# Nanobody mutations against a GreA/GreB C-terminal domain protein

The target is the transcription elongation factor GreA/GreB C-terminal domain-containing protein from Mycobacteriaceae.

Target sequence: MSSTNTIDARDELILEGQAVPGAWVTVSFNGDPDDTDVFHLVLPADAKALGDTCSVECPLGKALVAAHIGETRRYVTESGRSMAITVLAVDRVNPKETAGR

Starting nanobody, numbered sequentially along the chain: QVQLVESGGGMVQPGGSLRLSCAASGFDIAVRNMSWVRRAPGKGPEWVSVIYPFSGGTSYADSVEGRFTISRDNAKNTLYLQMNSLKPEDTALYYCAKGDGGDGFRYDYWGQGTQVTVSS

Predicted starting complex, target first:
């Protein structure tokens, strides 16, 4: 059954630049283009203890859900600090594991 | 401004315990890789332990596993290293290090370090 090219609805949202569960989301912190990170946005059942999985239920994850590339969201850390995060990229696969081409 | 300030070092006898602290400011400790790295006299840096963002899984160098415990308190934005059963070979300057967003053990900010000396 190799004849189908069906794109998952989740994959289509990611290709359109929306941070949904399953996406690898690149952000910058507090408007600083040099302070960036990549998180795998996941449902709570898929969160892993090791690695960079960000549950949609954690403060950062709640702020990222449904954000588009270029959008800035704010969240309050557990220590009470307000943080701004800007979505720089949304990818279907881990961009850190992709060979630079 | 990112700052990391280590404390809690000191002199202890073999078999003793110490708890190191690293007060972080300027970023959210809960969402970054945080590590302890040590530098023994005359040696290069040696990775000791890491705590991963979010769920907080941990990993340890073989030389300290079972004796050291990394943890963090997100409400205080503070990283800890509980060191038990200390040995003379644990003598080193211990640094708290913030991951730079890359894989593995790349760090963009370090503290000043806190000295741990284990001797009789």
């Amino acid at each position: 059954m190799s004849s189908t090219n069906t794109i998952d609805a989740r994959d289509e949202l990611i290709l359109e630049g929306q941070a949904v569960p399953g996406a690898w989301v690149t952000v910058s912190f507090n408007g600083d283009p040099d302070d960036t990170d990549v998180f795998h946005l996941v449902l709570p059942a898929d969160a892993k203890a090791l690695g960079d999985t960000c549950s949609v239920e954690c403060p950062l994850g709640k702020a990222l859900v449904a954000a588009h590339i270029g959008e800035t969201r704010r969240y309050v850390t557990e220590s009470g600090r307000s943080m701004a995060i800007t979505v720089l990229a949304v990818d279907r696969v881990n961009p850190k594991e992709t060979a630079g081409r | 401004q990112v700052q990391l300030v280590e404390s809690g070092g000191g002199m202890v006898q073999p078999g003793g315990s110490l708890r190191l602290s690293c007060a972080a400011s300027g970023f959210d400790i809960a969402v970054r890789n945080m590590s302890w790295v040590r530098r023994a006299p005359g040696k290069g840096p040696e990775w000791v332990s890491v705590i991963y963002p979010f769920s907080g899984g941990t990993s340890y160098a073989d030389s300290v596993e079972g004796r050291f415990t990394i943890s963090r308190d997100n409400a205080k934005n503070t990283l800890y290293l509980q060191m038990n059963s200390l040995k003379p070979e644990d003598t080193a300057l211990y640094y708290c290090a913030k991951g730079d967003g890359g894989d593995g053990f790349r760090y963009d900010y370090w503290g000043q370090g806190t000295q741990v000396t284990v001797s009789s």

All structures and binding effects here are computed, and none has been measured.

## Gly26Tyr

What happens when a CDR1 glycine gains an aromatic side chain?

Prediction: Computed binding goes up sharply. Gly26 only grazes target Arg81, whereas tyrosine rests against it, probably covering surface that glycine cannot reach. This mutant becomes the running best.

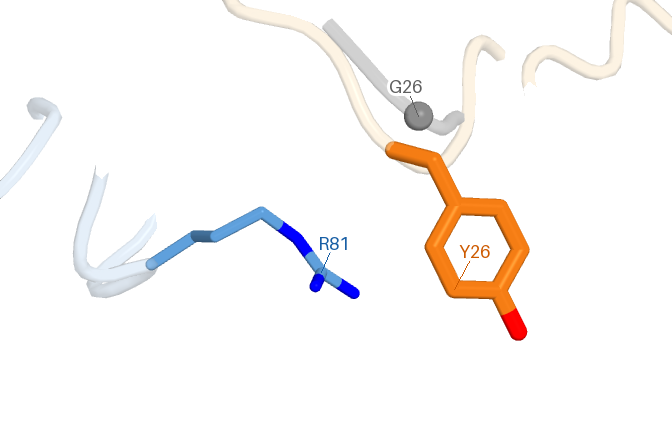
Gly26Tyr beside target Arg81, with the old residue gray, the new one orange and the target blue. Only one of the repeated predictions is pictured each time, with dashes for its possible hydrogen bonds; the text counts only contacts that most of the models share.

## Phe54Tyr, Gly56Val and Gly57Lys

Can CDR2 take a hydroxyl, a branched side chain and a positive charge together?

Prediction: The mutant scores far below the running best. Previously, Phe54 nestles among target Phe39, Asp52, Thr53, Cys54, Cys58 and Leu60, while Gly56 brushes target Ala49 and Gly57 hydrogen-bonds to its backbone. The mutant cannot be placed reliably. A hydroxyl may suit that largely nonpolar patch poorly, but no single mutation can be blamed.

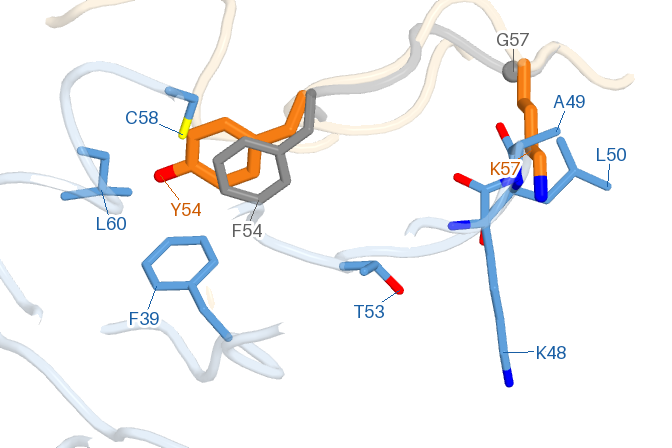
Phe54Tyr and Gly57Lys laid onto the earlier pose, near target Phe39, Ala49 and Leu60.

## Phe54Trp, Ser55Arg and Gly101Leu

How do larger side chains in both CDR2 and CDR3 fare?

Prediction: They are expected to destabilize the complex severely. Besides the Phe54 ring, they replace Ser55, which hydrogen-bonds to the backbone of target Lys48 and Ala49, and Gly101, whose backbone bonds to target Lys96. Crowding is plausible, though there is no trustworthy pose to show it.

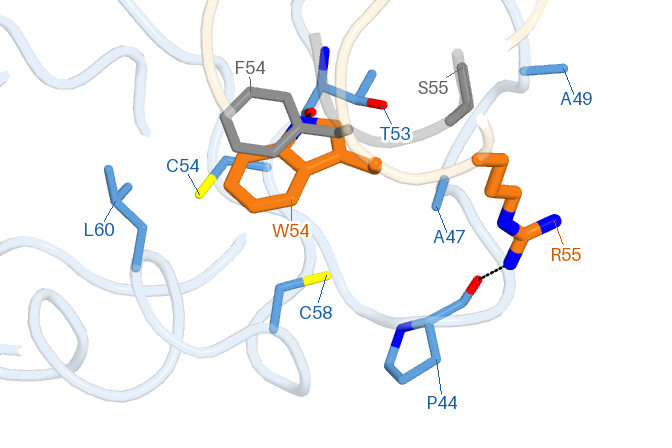
Phe54Trp and Ser55Arg near target Ala49, Thr53, Cys54 and Leu60.

## Pro53Ile

What if isoleucine replaces the CDR2 proline?

Prediction: Computed binding goes down. Proline skims target Gly51 and Asp52, while isoleucine presses against target Phe39 and Asp52. However, binder Phe54 loses target Leu60, binder Lys98 loses its salt bridge to target Asp35, and binder Asp103 leaves target Lys96. Proline's rigidity may help position the wider interface.

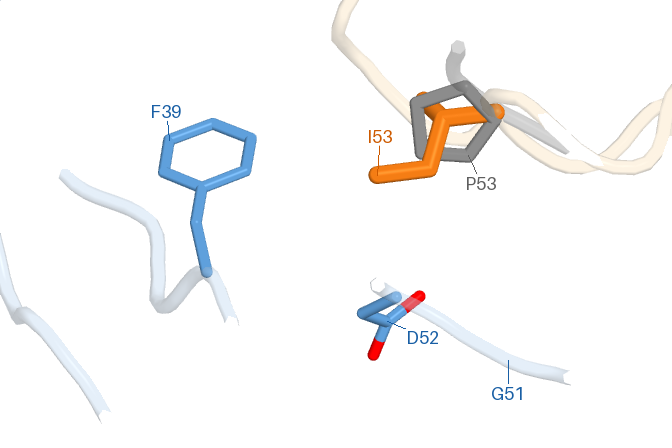
Pro53Ile with target Phe39, Gly51 and Asp52.

## Tyr52Arg

Does a positive charge at this CDR2 position make a difference?

Prediction: The mutant scores about level with the running best and is not kept. Tyrosine lies against target Leu50 and Gly51, whereas arginine forms a salt bridge with target Asp52. The gain and loss may cancel.

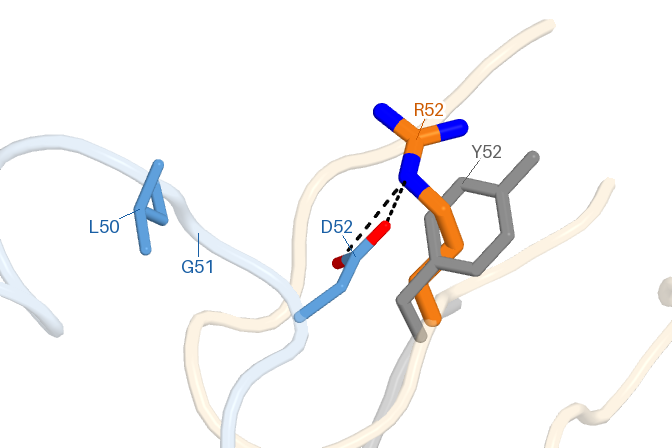
Tyr52Arg with target Leu50, Gly51 and Asp52.

## Gly57Trp

What follows from exchanging the smallest residue for the largest in CDR2?

Prediction: Tryptophan is expected to be tolerated, without displacing the running best. The backbone hydrogen bond to target Ala49 gives way to glancing contact with Ala49 and Gly51, and binder Asp103 parts from target Lys96. That hydrogen bond appears dispensable.

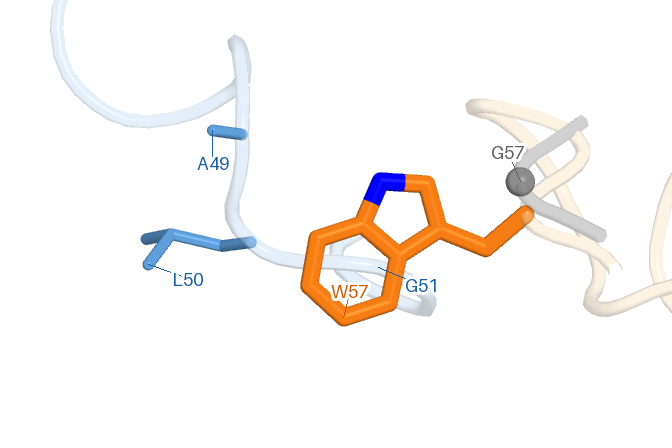
Gly57Trp with target Ala49, Leu50 and Gly51.

## Phe27Val, Gly57Trp and Asp108Asn

And if that tryptophan comes with a smaller CDR1 residue and one less acid in CDR3?

Prediction: The mutant scores above the running best, and all three mutations are carried forward. Binder Asp108 sits near target Asp35, a like charge; neutral asparagine instead hydrogen-bonds to the backbone of target Asp34. Binder Tyr109 gains a hydrogen bond to target Asp32, although binder Val31 loses target Phe29.

Position 27 hardly meets target Met83 either way, and Trp57 makes no lasting contact. Relief of repulsion is therefore the likeliest explanation, but Asp108Asn is never tested alone.

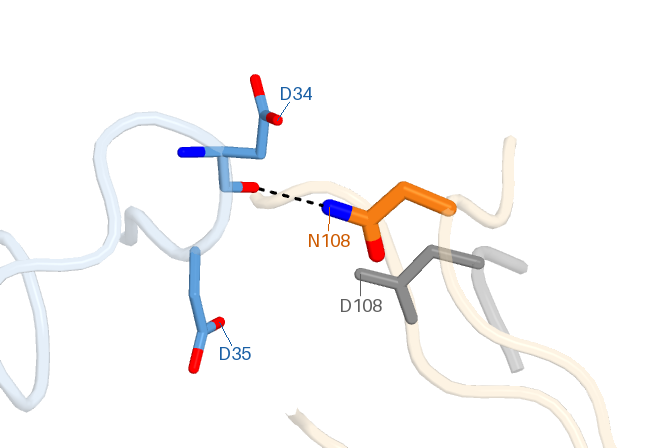
Asp108Asn with target Asp34 and Asp35.

## Tyr26Gly, Tyr52Val and Asn108Ser

What does trimming a side chain in each CDR do?

Prediction: Computed binding goes down steeply. Valine keeps little of Tyr52's contact with target Asp52, and serine loses the hydrogen bond to target Asp34, though binder Val31 regains target Phe29. Tyr26 by now only brushes target Asn30, Asp35 and Met83, and glycine still brushes Asn30 and Met83. The earlier gain from Gly26Tyr suggests that reversing it matters, but these light contacts do not explain why.

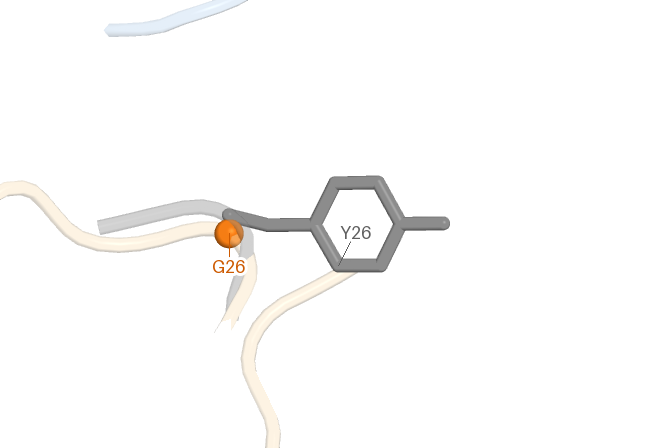
Tyr26Gly, with no target residue close enough to draw.

## Tyr26His, Tyr52Ala and Lys98Arg

Can histidine and alanine stand in for these tyrosines while arginine replaces a CDR3 lysine?

Prediction: The combination is computed to be damaging. His26 hydrogen-bonds to target Arg81, and Arg98 preserves the salt bridge to target Asp35. Yet Ala52 scarcely reaches target Asp52, and binder Asn108 loses its bond to target Asp34. These losses echo the previous mutant and may outweigh the new bond.

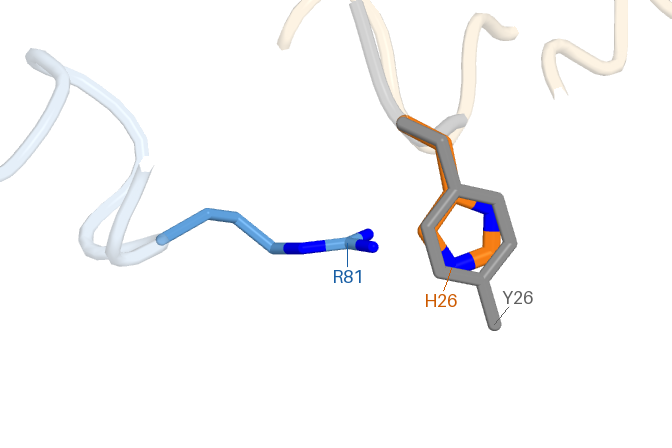
Tyr26His with target Arg81.

## Tyr52Arg with Val27, Trp57 and Asn108 present

Does arginine at position 52 behave the same way in the current running best?

Prediction: This time it is expected to stabilize the complex, and it joins the running best. Tyr52 now lies against target Asp52, so arginine keeps that contact and adds a salt bridge, although binder Phe54 loses target Leu60. Earlier, arginine had to give up target Leu50 and Gly51, which may explain the difference.

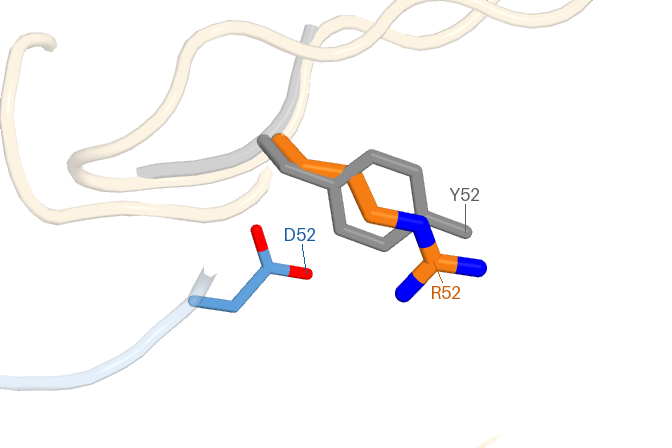
Tyr52Arg with target Asp52.

## Asp28Tyr

Would an aromatic ring serve in place of this CDR1 acid?

Prediction: The mutant scores far below the running best. Asp28 hydrogen-bonds to target Tyr75 and fits against both it and Thr77. With tyrosine, no dependable pose emerges, so it is only an inference that the ring is too bulky for this spot.

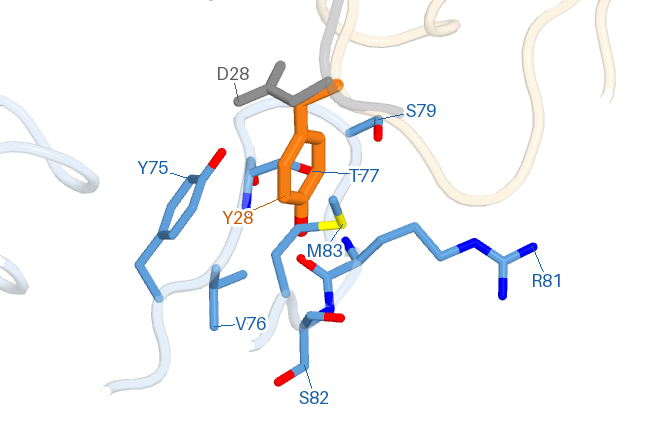
Asp28Tyr laid onto the earlier pose, near target Tyr75, Thr77 and Met83.

## Ala30Lys, Ser55His and Gly101Trp

What if a small residue in each CDR grows?

Prediction: Computed binding drops a long way. Lys30 turns a faint contact with target Glu78 into a salt bridge, but the binder shifts. Ser55 touches target Gly51 and hydrogen-bonds to Asp52; histidine instead engages target Ala49 and the Lys48 backbone. Trp101, like glycine, makes only marginal contact. Binder Val31 and Arg52 lose their close fit against target Phe39 and Asp52 respectively, so the shift probably costs more than the bridge supplies.

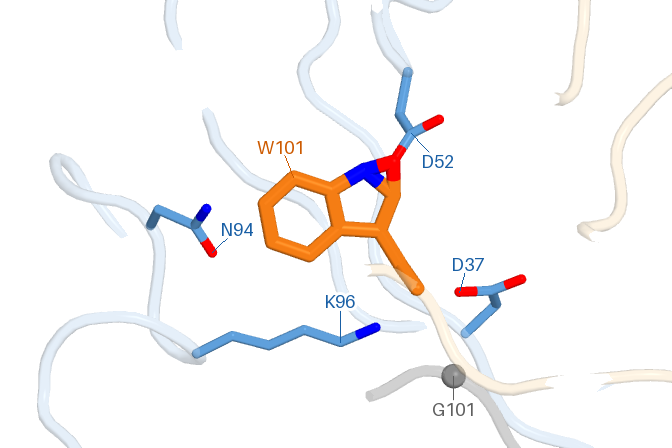
Gly101Trp near target Asp37, Asp52, Asn94 and Lys96, with the old binder laid onto the new pose.

## Val31Leu

How does a longer hydrophobic side chain do here in CDR1?

Prediction: Leucine is expected to destabilize the complex. It retains valine's contacts with target Phe39 and Leu60 and also reaches Tyr75. The contacts alone do not explain the decline.

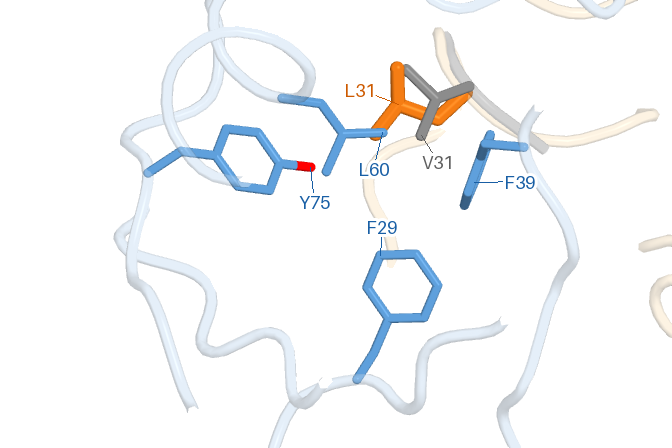
Val31Leu among target Phe29, Phe39, Leu60 and Tyr75.

## Gly101Ala

Does one added methyl group in CDR3 matter?

Prediction: Computed binding holds roughly steady, and the running best keeps glycine. Gly101 skims target Thr36, Asp37 and Lys96, while alanine has no persistent partner. There seems to be little to lose here.

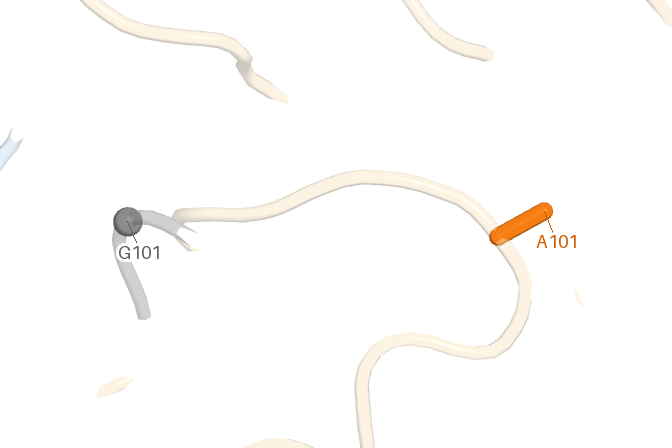
Gly101Ala, with the old binder laid onto the new pose and no target residue near enough to draw.

## Ala30Tyr

What does tyrosine bring to position 30 of CDR1?

Prediction: It is computed to be tolerated, with no real gain, so alanine stays. Ala30 just reaches target Glu78. The ring finds no stable contact, and binder framework residue Asn74 loses its hydrogen bond to that glutamate, apparently at little cost.

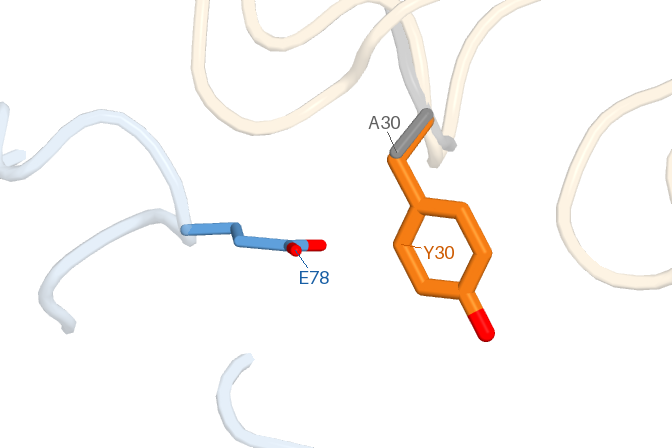
Ala30Tyr with target Glu78.

## Asp103Glu

What comes of lengthening a CDR3 acid?

Prediction: The mutant scores about the same, leaving the running best unchanged. Aspartate lightly touches target Lys96, Glu97 and Gly100, and glutamate settles against nothing. The position appears peripheral.

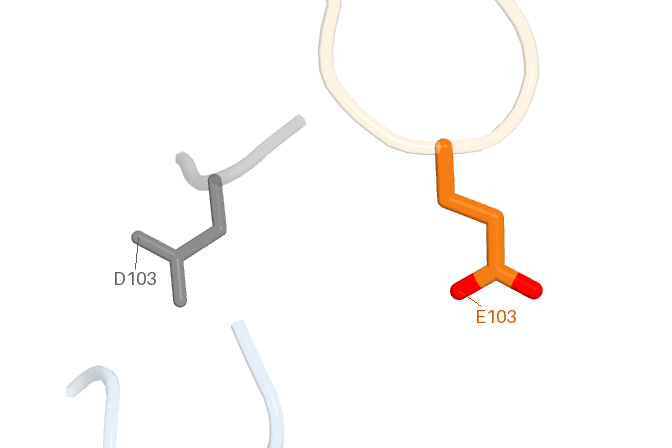
Asp103Glu, with the old binder laid onto the new pose and no target residue within drawing range.

## Asp28Glu, Val31Ile and Phe54Leu

How do three mutations fare when each preserves charge or hydrophobicity?

Prediction: Together they are expected to be highly damaging. Glu28 keeps the hydrogen bond to target Tyr75 and the contact with Thr77, but no longer fits closely against Tyr75. Ile31 keeps target Phe39 and trades Leu60 for Phe29. Leu54 holds target Thr53 and Cys54 but loses Phe39 and Asp52. Shape seems to matter as well as chemical class, though the three effects cannot be separated.

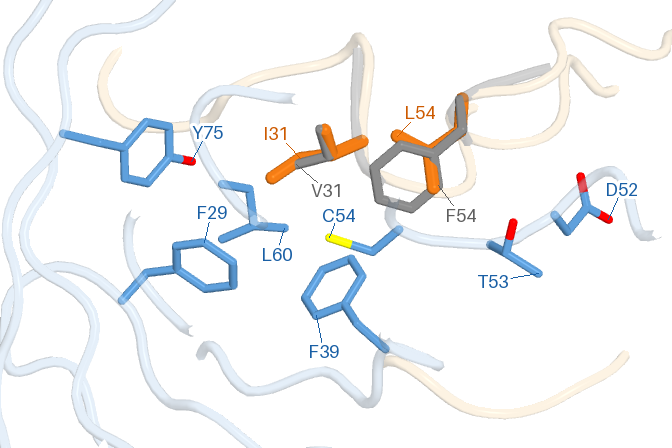
Phe54Leu and Val31Ile among target Phe29, Phe39, Asp52, Thr53, Cys54 and Leu60.

## The overall best design

The best design carries Gly26Tyr, Phe27Val, Tyr52Arg, Gly57Trp and Asp108Asn. It scores far above the start, and its interface is predicted with confidence.

Its sequence: QVQLVESGGGMVQPGGSLRLSCAASYVDIAVRNMSWVRRAPGKGPEWVSVIRPFSGWTSYADSVEGRFTISRDNAKNTLYLQMNSLKPEDTALYYCAKGDGGDGFRYNYWGQGTQVTVSS

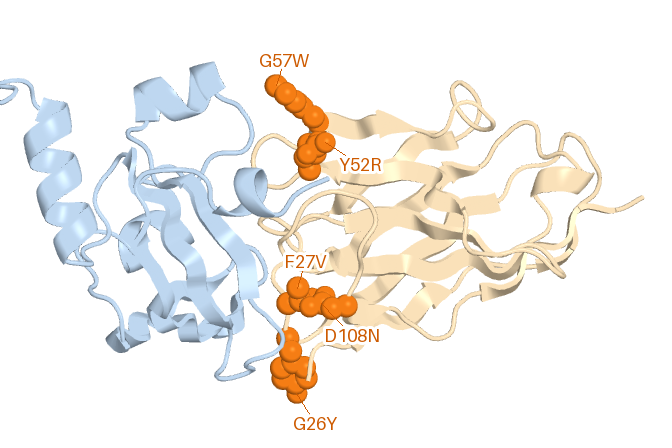
The whole final complex, with the target pale blue, the binder pale orange and side chains that differ from the start as orange spheres.

## What does this target want from a binder?

The predictions favor positive or neutral polar partners for the target's acids. Binder Arg32 forms salt bridges with target Asp35 and Asp37, binder Lys98 with Asp35, and binder Arg52 with Asp52. Binder Ser55, Asn74, Asn108 and Tyr109 hydrogen-bond to target Asp52, Glu78, the Asp34 backbone and Asp32, respectively.

They also favor closely fitted shapes: binder Val31 and Phe54 against target Phe39, a short acid at binder position 28 for target Tyr75, and proline at binder position 53. Tyrosine at binder position 26 gives a large predicted gain, even though its contacts vary between models.

Binder positions 30, 57, 101 and 103 tolerate the single mutations tried, without benefit. The predictions argue against a bulky ring at 28, leucine at 31, and combinations that replace Phe54, enlarge Ser55, or shrink positions 26 and 52.